A lone tryptophan sits among the charged and nonpolar side chains of a helical site on a bacterial coiled coil domain-containing protein, the target here. The binder is a nanobody, numbered sequentially along its chain.

Target: MTEKRDAYVDKFKAELDRLNAKISEMEAKARSATADAKIKYENELTQLRQKRDEAKKKLDEVRDSSGDAWQDLKGGFERSWESFSTAVGKAVERFK

Starting nanobody: QVQLVESGGGSVQAGGSLRLSCAASGYTDLIITMGWFRQAPGKEREGVAALLTRFGETYYADSVKGRFTVSLDNAKNTVYLQMNSLKPEDTALYYCAAALAPGSNPLEPEKYSYWGQGTQVTVSA

Folding the sequences together gives this model.
């Protein structure tokens, strides 16, 4: 029970770190952009950070739950994760 | 965008084998789940096999267990479905699908956001 929850959380903590590294790469590109492009990049980065923070909050709620409650919390996390990962994928293409 | 292209479909006699391939492109390293689905004429699309790409877990419909194997080649971003001991009941249009998040049942088609065009498998008696 707790072991399965902990394994689930550990897998997605690792995935969160991987997607954060992609955000960091995009932050570096934004620093070298023209003024006009920089405004668009920073707006997108702000949205990415907000989506990341929401997914992280939901993952922490899964981690901090007890008993079988974490199964009920997975749905909210998975929706937040899909929103975050989709936004990262779209942003990676724009920052190329 | 994730783009999926199936290949390997065809006609085979009962008892034969086919190997389907699904090449993924786009932001493939964001994929969490890949699945194979099939739809026969007049039937609903059904899950056949699925793989959690970064976690190594596989899942199969009861009707194909022991006969079909799903696998992933990370270097080629390609998922395979090895279909052995084929039966006429396996005749269908086979689809590859991908999801960027896990779901409670990886064989549910509604959990998948990206779909291939389908490849026809025909098994004659």

All structures and effects come from comparing computed models of the complex, and none has been measured. Each trial makes replacements in the baseline, the best nanobody so far.

## Trial 1: CDR1 and CDR3

In I32->Y + G103->T, the original I32 packs on target F12, while G103 only grazes target E78. The pair is predicted to stabilize the complex greatly and enters the baseline.

Y32 hydrogen-bonds to target E15, R18 and W81 and packs on E15 and W81, although binder E57 loses its salt bridge to target K11. T103 still hardly meets the target, so the tyrosine's ring and hydroxyl are the likelier source of the gain.

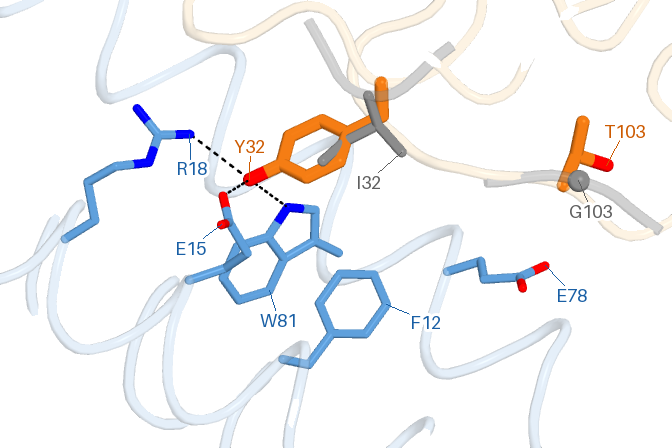
I32->Y + G103->T near target F12, E15, R18, E78 and W81, with old side chains gray, new ones orange and target residues blue. Dashes in these pictures mark polar contacts in a single prediction; the text goes by what most predictions agree on, which may be fewer bonds.

## Trial 2: CDR1 and CDR2

L30->G + F55->Y alters a leucine lying against target L19 and V88 and a ring resting on target K11 and F12. Predicted binding is sharply reduced, and no reliable arrangement of the complex emerges. Lost nonpolar contact at position 30 is plausible, but the added hydroxyl could also contribute.

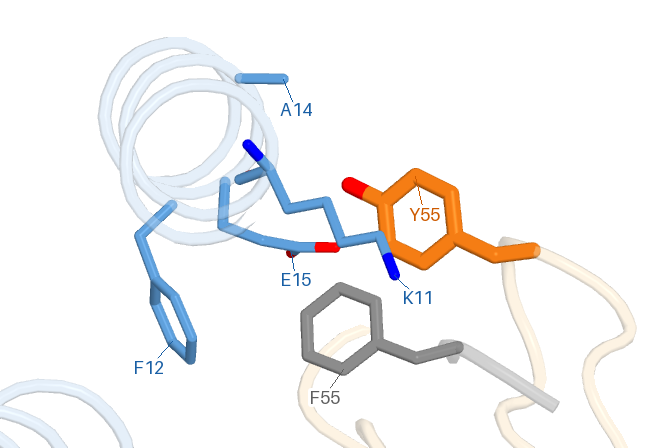
F55->Y beside target K11, F12 and E15.

## Trial 3: Two CDR3 residues

L100->F + P102->I comes next. L100 packs on target S85 and T86, with a backbone hydrogen bond to S85, and P102 touches target F12. The calculation strongly disfavors the pair and cannot place the binder with confidence. Added bulk or loss of proline's rigidity may disturb the loop.

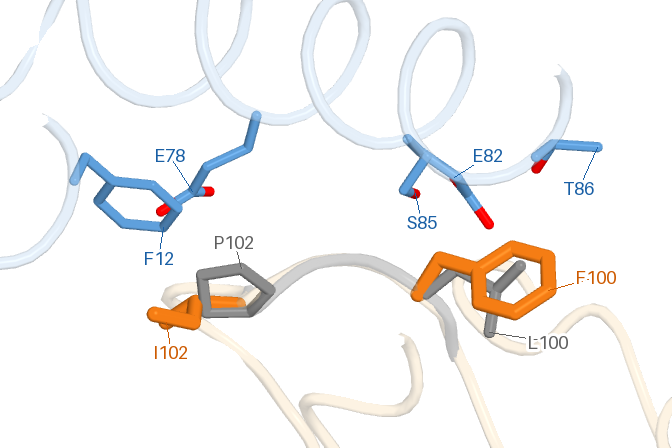
L100->F + P102->I, overlaid on the baseline's pose, near target F12, S85 and T86.

## Trial 4: Position 100

L100->F now tests the leucine on target S85 and T86 by itself. It is predicted to be highly deleterious.

F100 keeps the backbone bond and the T86 contact but no longer packs on S85. Binder L30 also leaves target L19, and binder S113 loses its hydrogen bond to target E82. The ring may fit this surface less well than leucine.

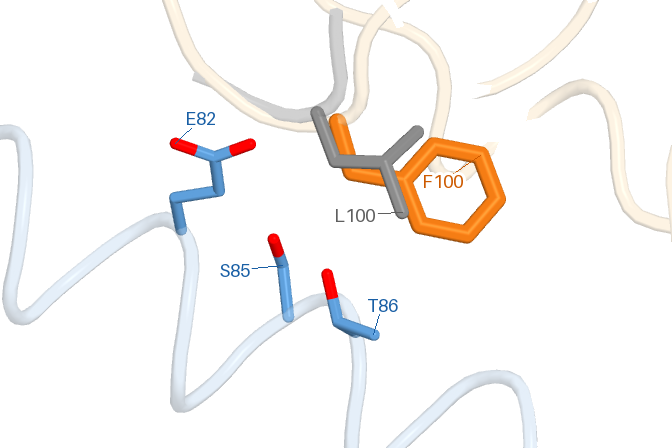
L100->F beside target E82, S85 and T86.

## Trial 5: Positions 27 and 113

Y27->F + S113->N changes a CDR1 ring on target G89 and a CDR3 serine hydrogen-bonded to target E82. Predicted binding is reduced.

F27 touches target G89, V92 and E93, but N113 scarcely reaches E82. Losing serine's bond to the carboxylate may outweigh the wider ring contact, though neither replacement is isolated.

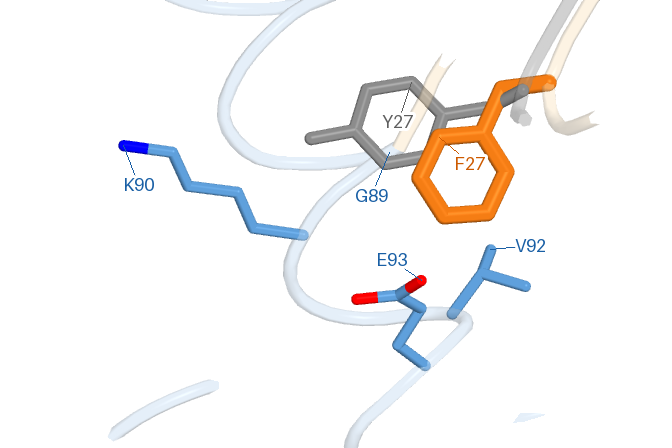
Y27->F near target G89, V92 and E93.

## Trial 6: Around target E82

Both original residues in A101->G + S113->L meet target E82, the alanine by packing and the serine by hydrogen bonding. The pair is predicted to destabilize the complex severely, leaving its geometry uncertain. Glycine may loosen the loop, and leucine's side chain offers the carboxylate no donor.

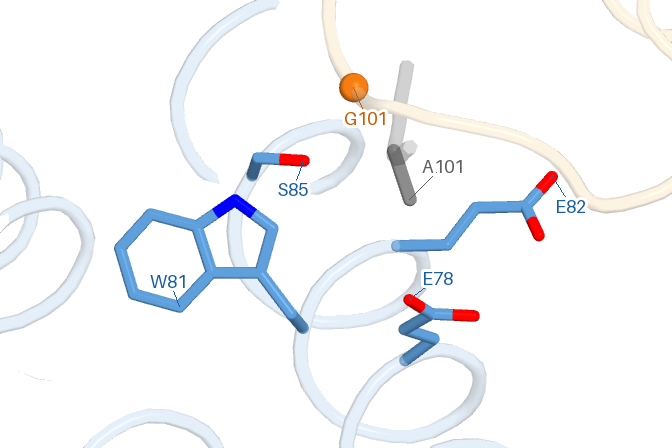
A101->G near target W81 and E82.

## Trial 7: Position 30

L30->T puts a shorter, polar residue where leucine meets target L19 and V88. The calculation strongly disfavors it and finds no dependable pose. This nonpolar patch probably needs leucine's reach and hydrophobicity.

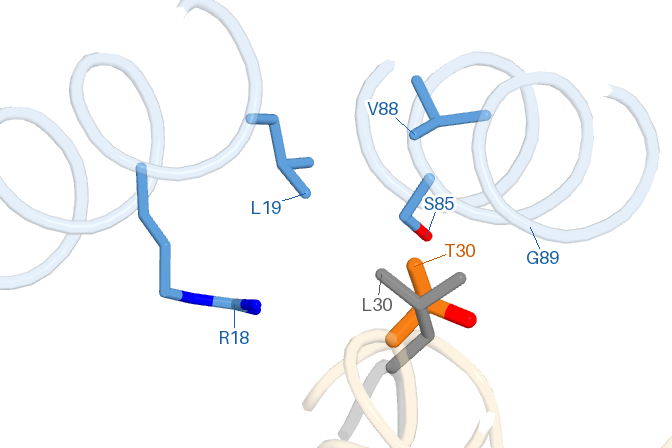
L30->T near target L19 and V88.

## Trial 8: CDR2 and CDR3

In R54->Y + L100->F, the arginine forms a salt bridge with target E15 but lies near the like charge of target R18. The leucine sits on target S85 and T86. The combination is predicted to be deleterious.

Y54 hydrogen-bonds to E15 and R18, and F100 retains leucine's contacts. The setback is smaller than with L100->F alone, so removing the charge repulsion may partly compensate.

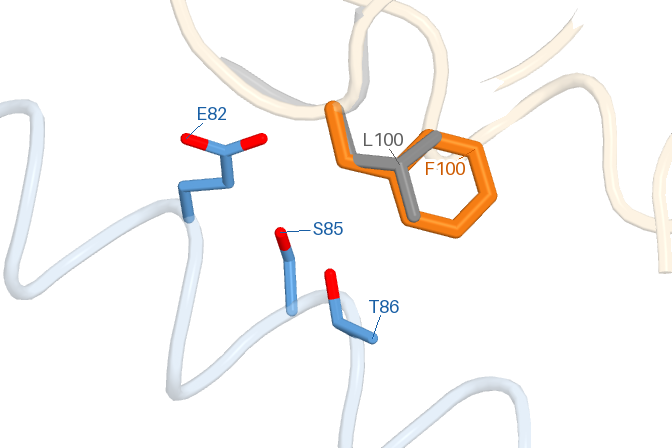
L100->F next to target S85 and T86.

## Trial 9: Position 29

D29->L replaces a CDR1 aspartate that forms salt bridges with target R18 and K22 and a backbone hydrogen bond to R18. Predicted binding falls steeply, with no trustworthy pose. The likely cause is that leucine cannot balance these positive charges.

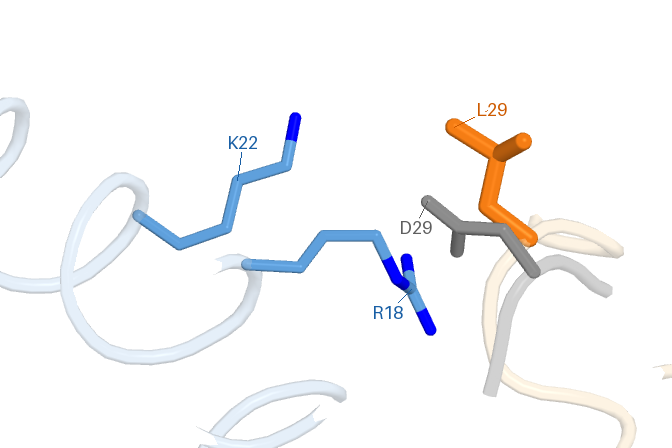
D29->L facing target R18 and K22.

## Trial 10: Position 55

F55->W enlarges the ring on target K11 and F12. Predicted binding is essentially unchanged, and the baseline keeps phenylalanine.

W55 holds both contacts and adds target E15, while binder L100 stops packing on target S85. There seems to be room for a larger ring, but no net benefit.

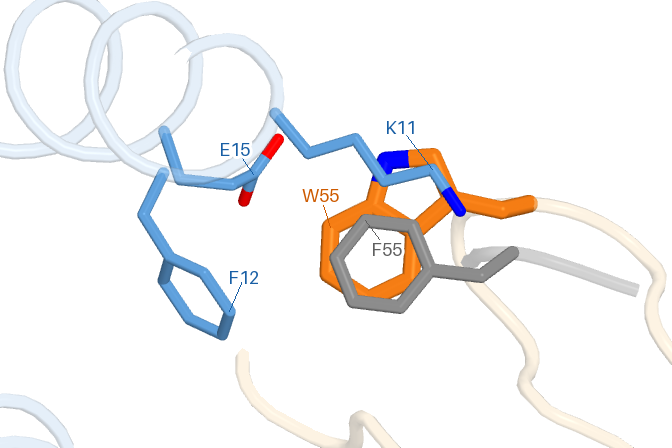
F55->W against target K11, F12 and E15.

## Trial 11: Glycine and proline

Y27->G + S113->P removes the ring on target G89 and the hydroxyl bonded to target E82. This is predicted to destabilize the complex greatly.

G27 only brushes target E93, and P113 makes no lasting contact. Binder D29 also loses its salt bridge to target R18, and binder Y32 its hydrogen bond to target W81. Removing both supports apparently lets CDR1 shift.

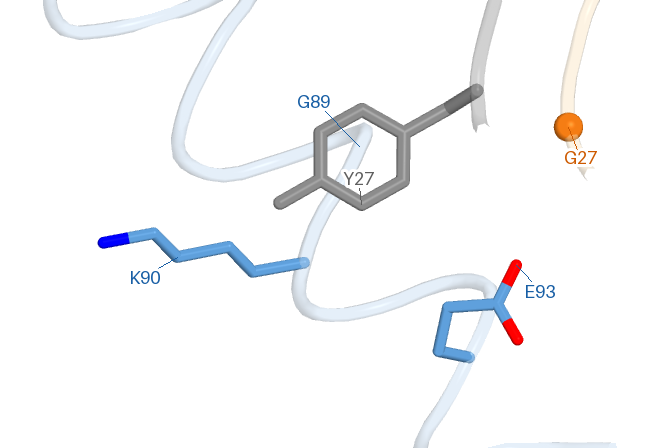
Y27->G near target G89 and E93.

## Trial 12: Two CDR1 residues

L30->I + Y32->M changes the leucine on target L19 and V88 and the tyrosine bonded to target E15, R18 and W81. The pair is strongly disfavored by the calculation, which settles on no convincing pose. Methionine cannot reproduce the hydroxyl's bonds, and isoleucine's different branching may fit poorly.

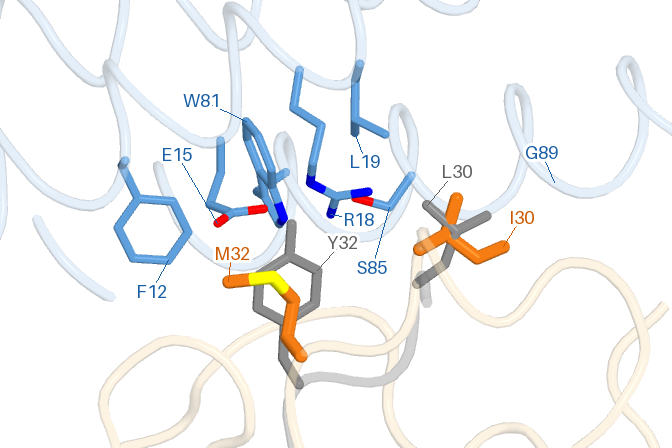
L30->I + Y32->M near target E15, R18, L19 and W81.

## Trial 13: Positions 32 and 101

Y32->S + A101->T again changes the tyrosine bonded to target E15, R18 and W81, along with the alanine on target E82. Predicted binding is much reduced, and the binder's placement is uncertain. Serine is probably too short to reach tyrosine's partners, while threonine may crowd CDR3.

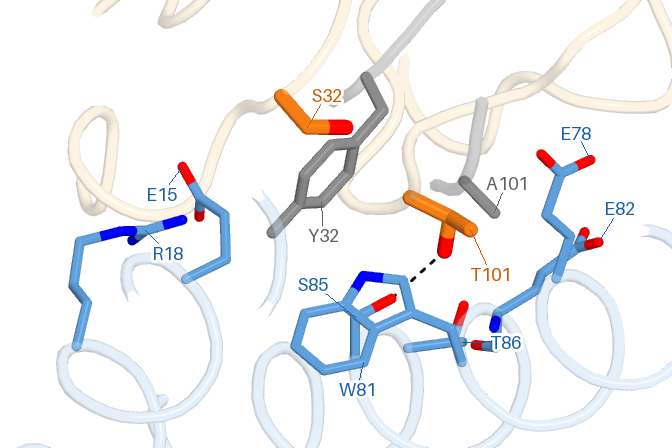
Y32->S + A101->T near target E15, R18, W81 and E82.

## Trial 14: Positions 55 and 100

F55->Y + L100->F alters the residues packing on target K11 and F12 and on target S85 and T86, respectively. The pair is predicted to be highly deleterious and yields no reliable pose. F100 is costly by itself, so tyrosine's share remains unknown.

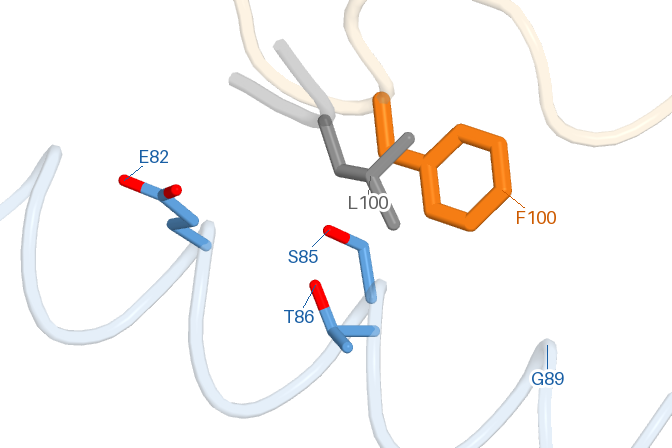
L100->F near target S85, T86 and G89.

## Trial 15: Positions 27 and 100

Y27->S + L100->Q puts polar residues in place of the ring on target G89 and the leucine on target S85 and T86. The calculation disfavors this by a wide margin.

S27 hardly reaches target G89 or E93. Q100 keeps the backbone bond to S85 and hydrogen-bonds to T86, but this apparently cannot make up for the packing lost at both positions.

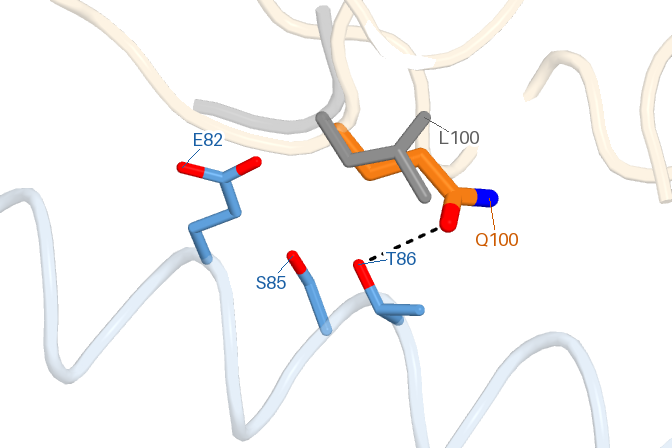
L100->Q beside target S85 and T86.

## Trial 16: Positions 54 and 105

R54->G + N105->E removes the arginine paired with target E15 and close to target R18, and changes a CDR3 asparagine with no persistent target contact. Predicted binding is improved, and both replacements join the baseline.

G54 just grazes target K11, and E105 remains off the interface. Binder D29 gains packing on target R18, Y32 on target F12, and the Q1 backbone bonds to target E93. Relief of repulsion from R18 may outweigh the lost salt bridge, though E105 could act indirectly.

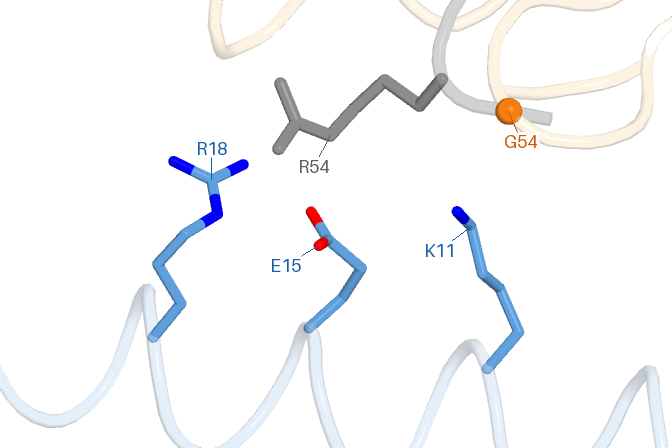
R54->G near target K11, E15 and R18.

## Trial 17: Position 27

Y27->W enlarges a ring that now rests on target V92 and E93. The replacement is predicted to be beneficial and is carried forward.

W27 packs on target G89, K90 and E93 and hydrogen-bonds to E93, while binder F55 trades target F12 for A7. Glycine's lack of a side chain probably lets the broad indole lie close to the helix, with its NH available to E93.

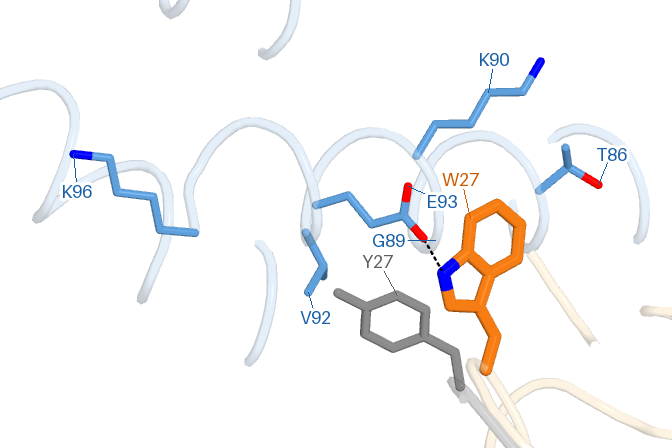
Y27->W against target G89, K90 and E93.

## Trial 18: Position 32

Y32->L replaces the tyrosine that packs on target F12, E15 and W81 and hydrogen-bonds to E15, R18 and W81. It is predicted to destabilize the complex greatly.

L32 keeps only the F12 contact, much like the starting isoleucine. This single replacement supports the inference that tyrosine's ring and polar tip drive the gain in trial 1.

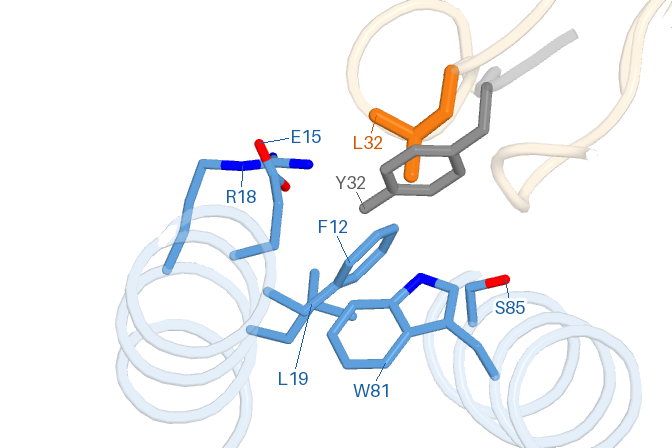
Y32->L near target F12, E15, R18 and W81.

## What the target favors

The best design comes from trial 17 and carries Y27->W + I32->Y + R54->G + G103->T + N105->E. Its interface is modelled confidently, and its predicted binding is far better than the starting nanobody's.

Final nanobody: QVQLVESGGGSVQAGGSLRLSCAASGWTDLIYTMGWFRQAPGKEREGVAALLTGFGETYYADSVKGRFTVSLDNAKNTVYLQMNSLKPEDTALYYCAAALAPTSEPLEPEKYSYWGQGTQVTVSA

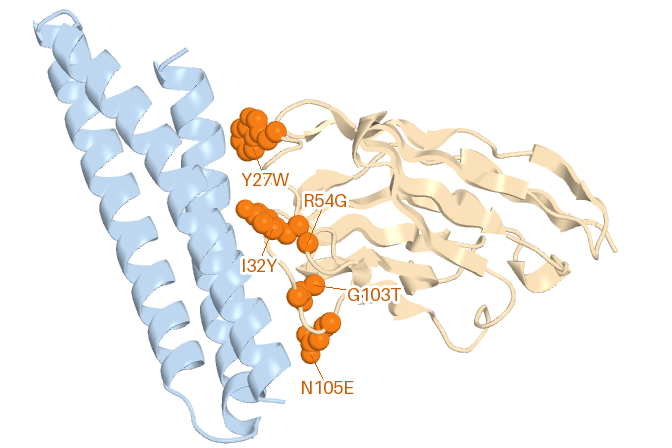
The final complex, with the target pale blue, the binder pale orange and side chains that differ from the start shown as orange spheres.

The predictions favor an interface built around CDR1. They call for tyrosine at binder position 32 against target E15, R18 and W81, tryptophan at 27 over target G89 and E93, aspartate at 29 facing target R18 and K22, and leucine at 30 on target L19. In CDR2, phenylalanine or tryptophan at 55 suits the surface around target K11. In CDR3, leucine at 100 is preferred on target S85 and T86. Binder A101, P102 and S113 seem worth keeping near target E78 to E82, although they are changed only in pairs.

The calculations argue against removing the charge at 29, putting a shorter polar residue at 30, losing the tyrosine at 32 or placing phenylalanine at 100. Less directly, they discourage small residues at 27 and a positive charge at 54 beside target R18.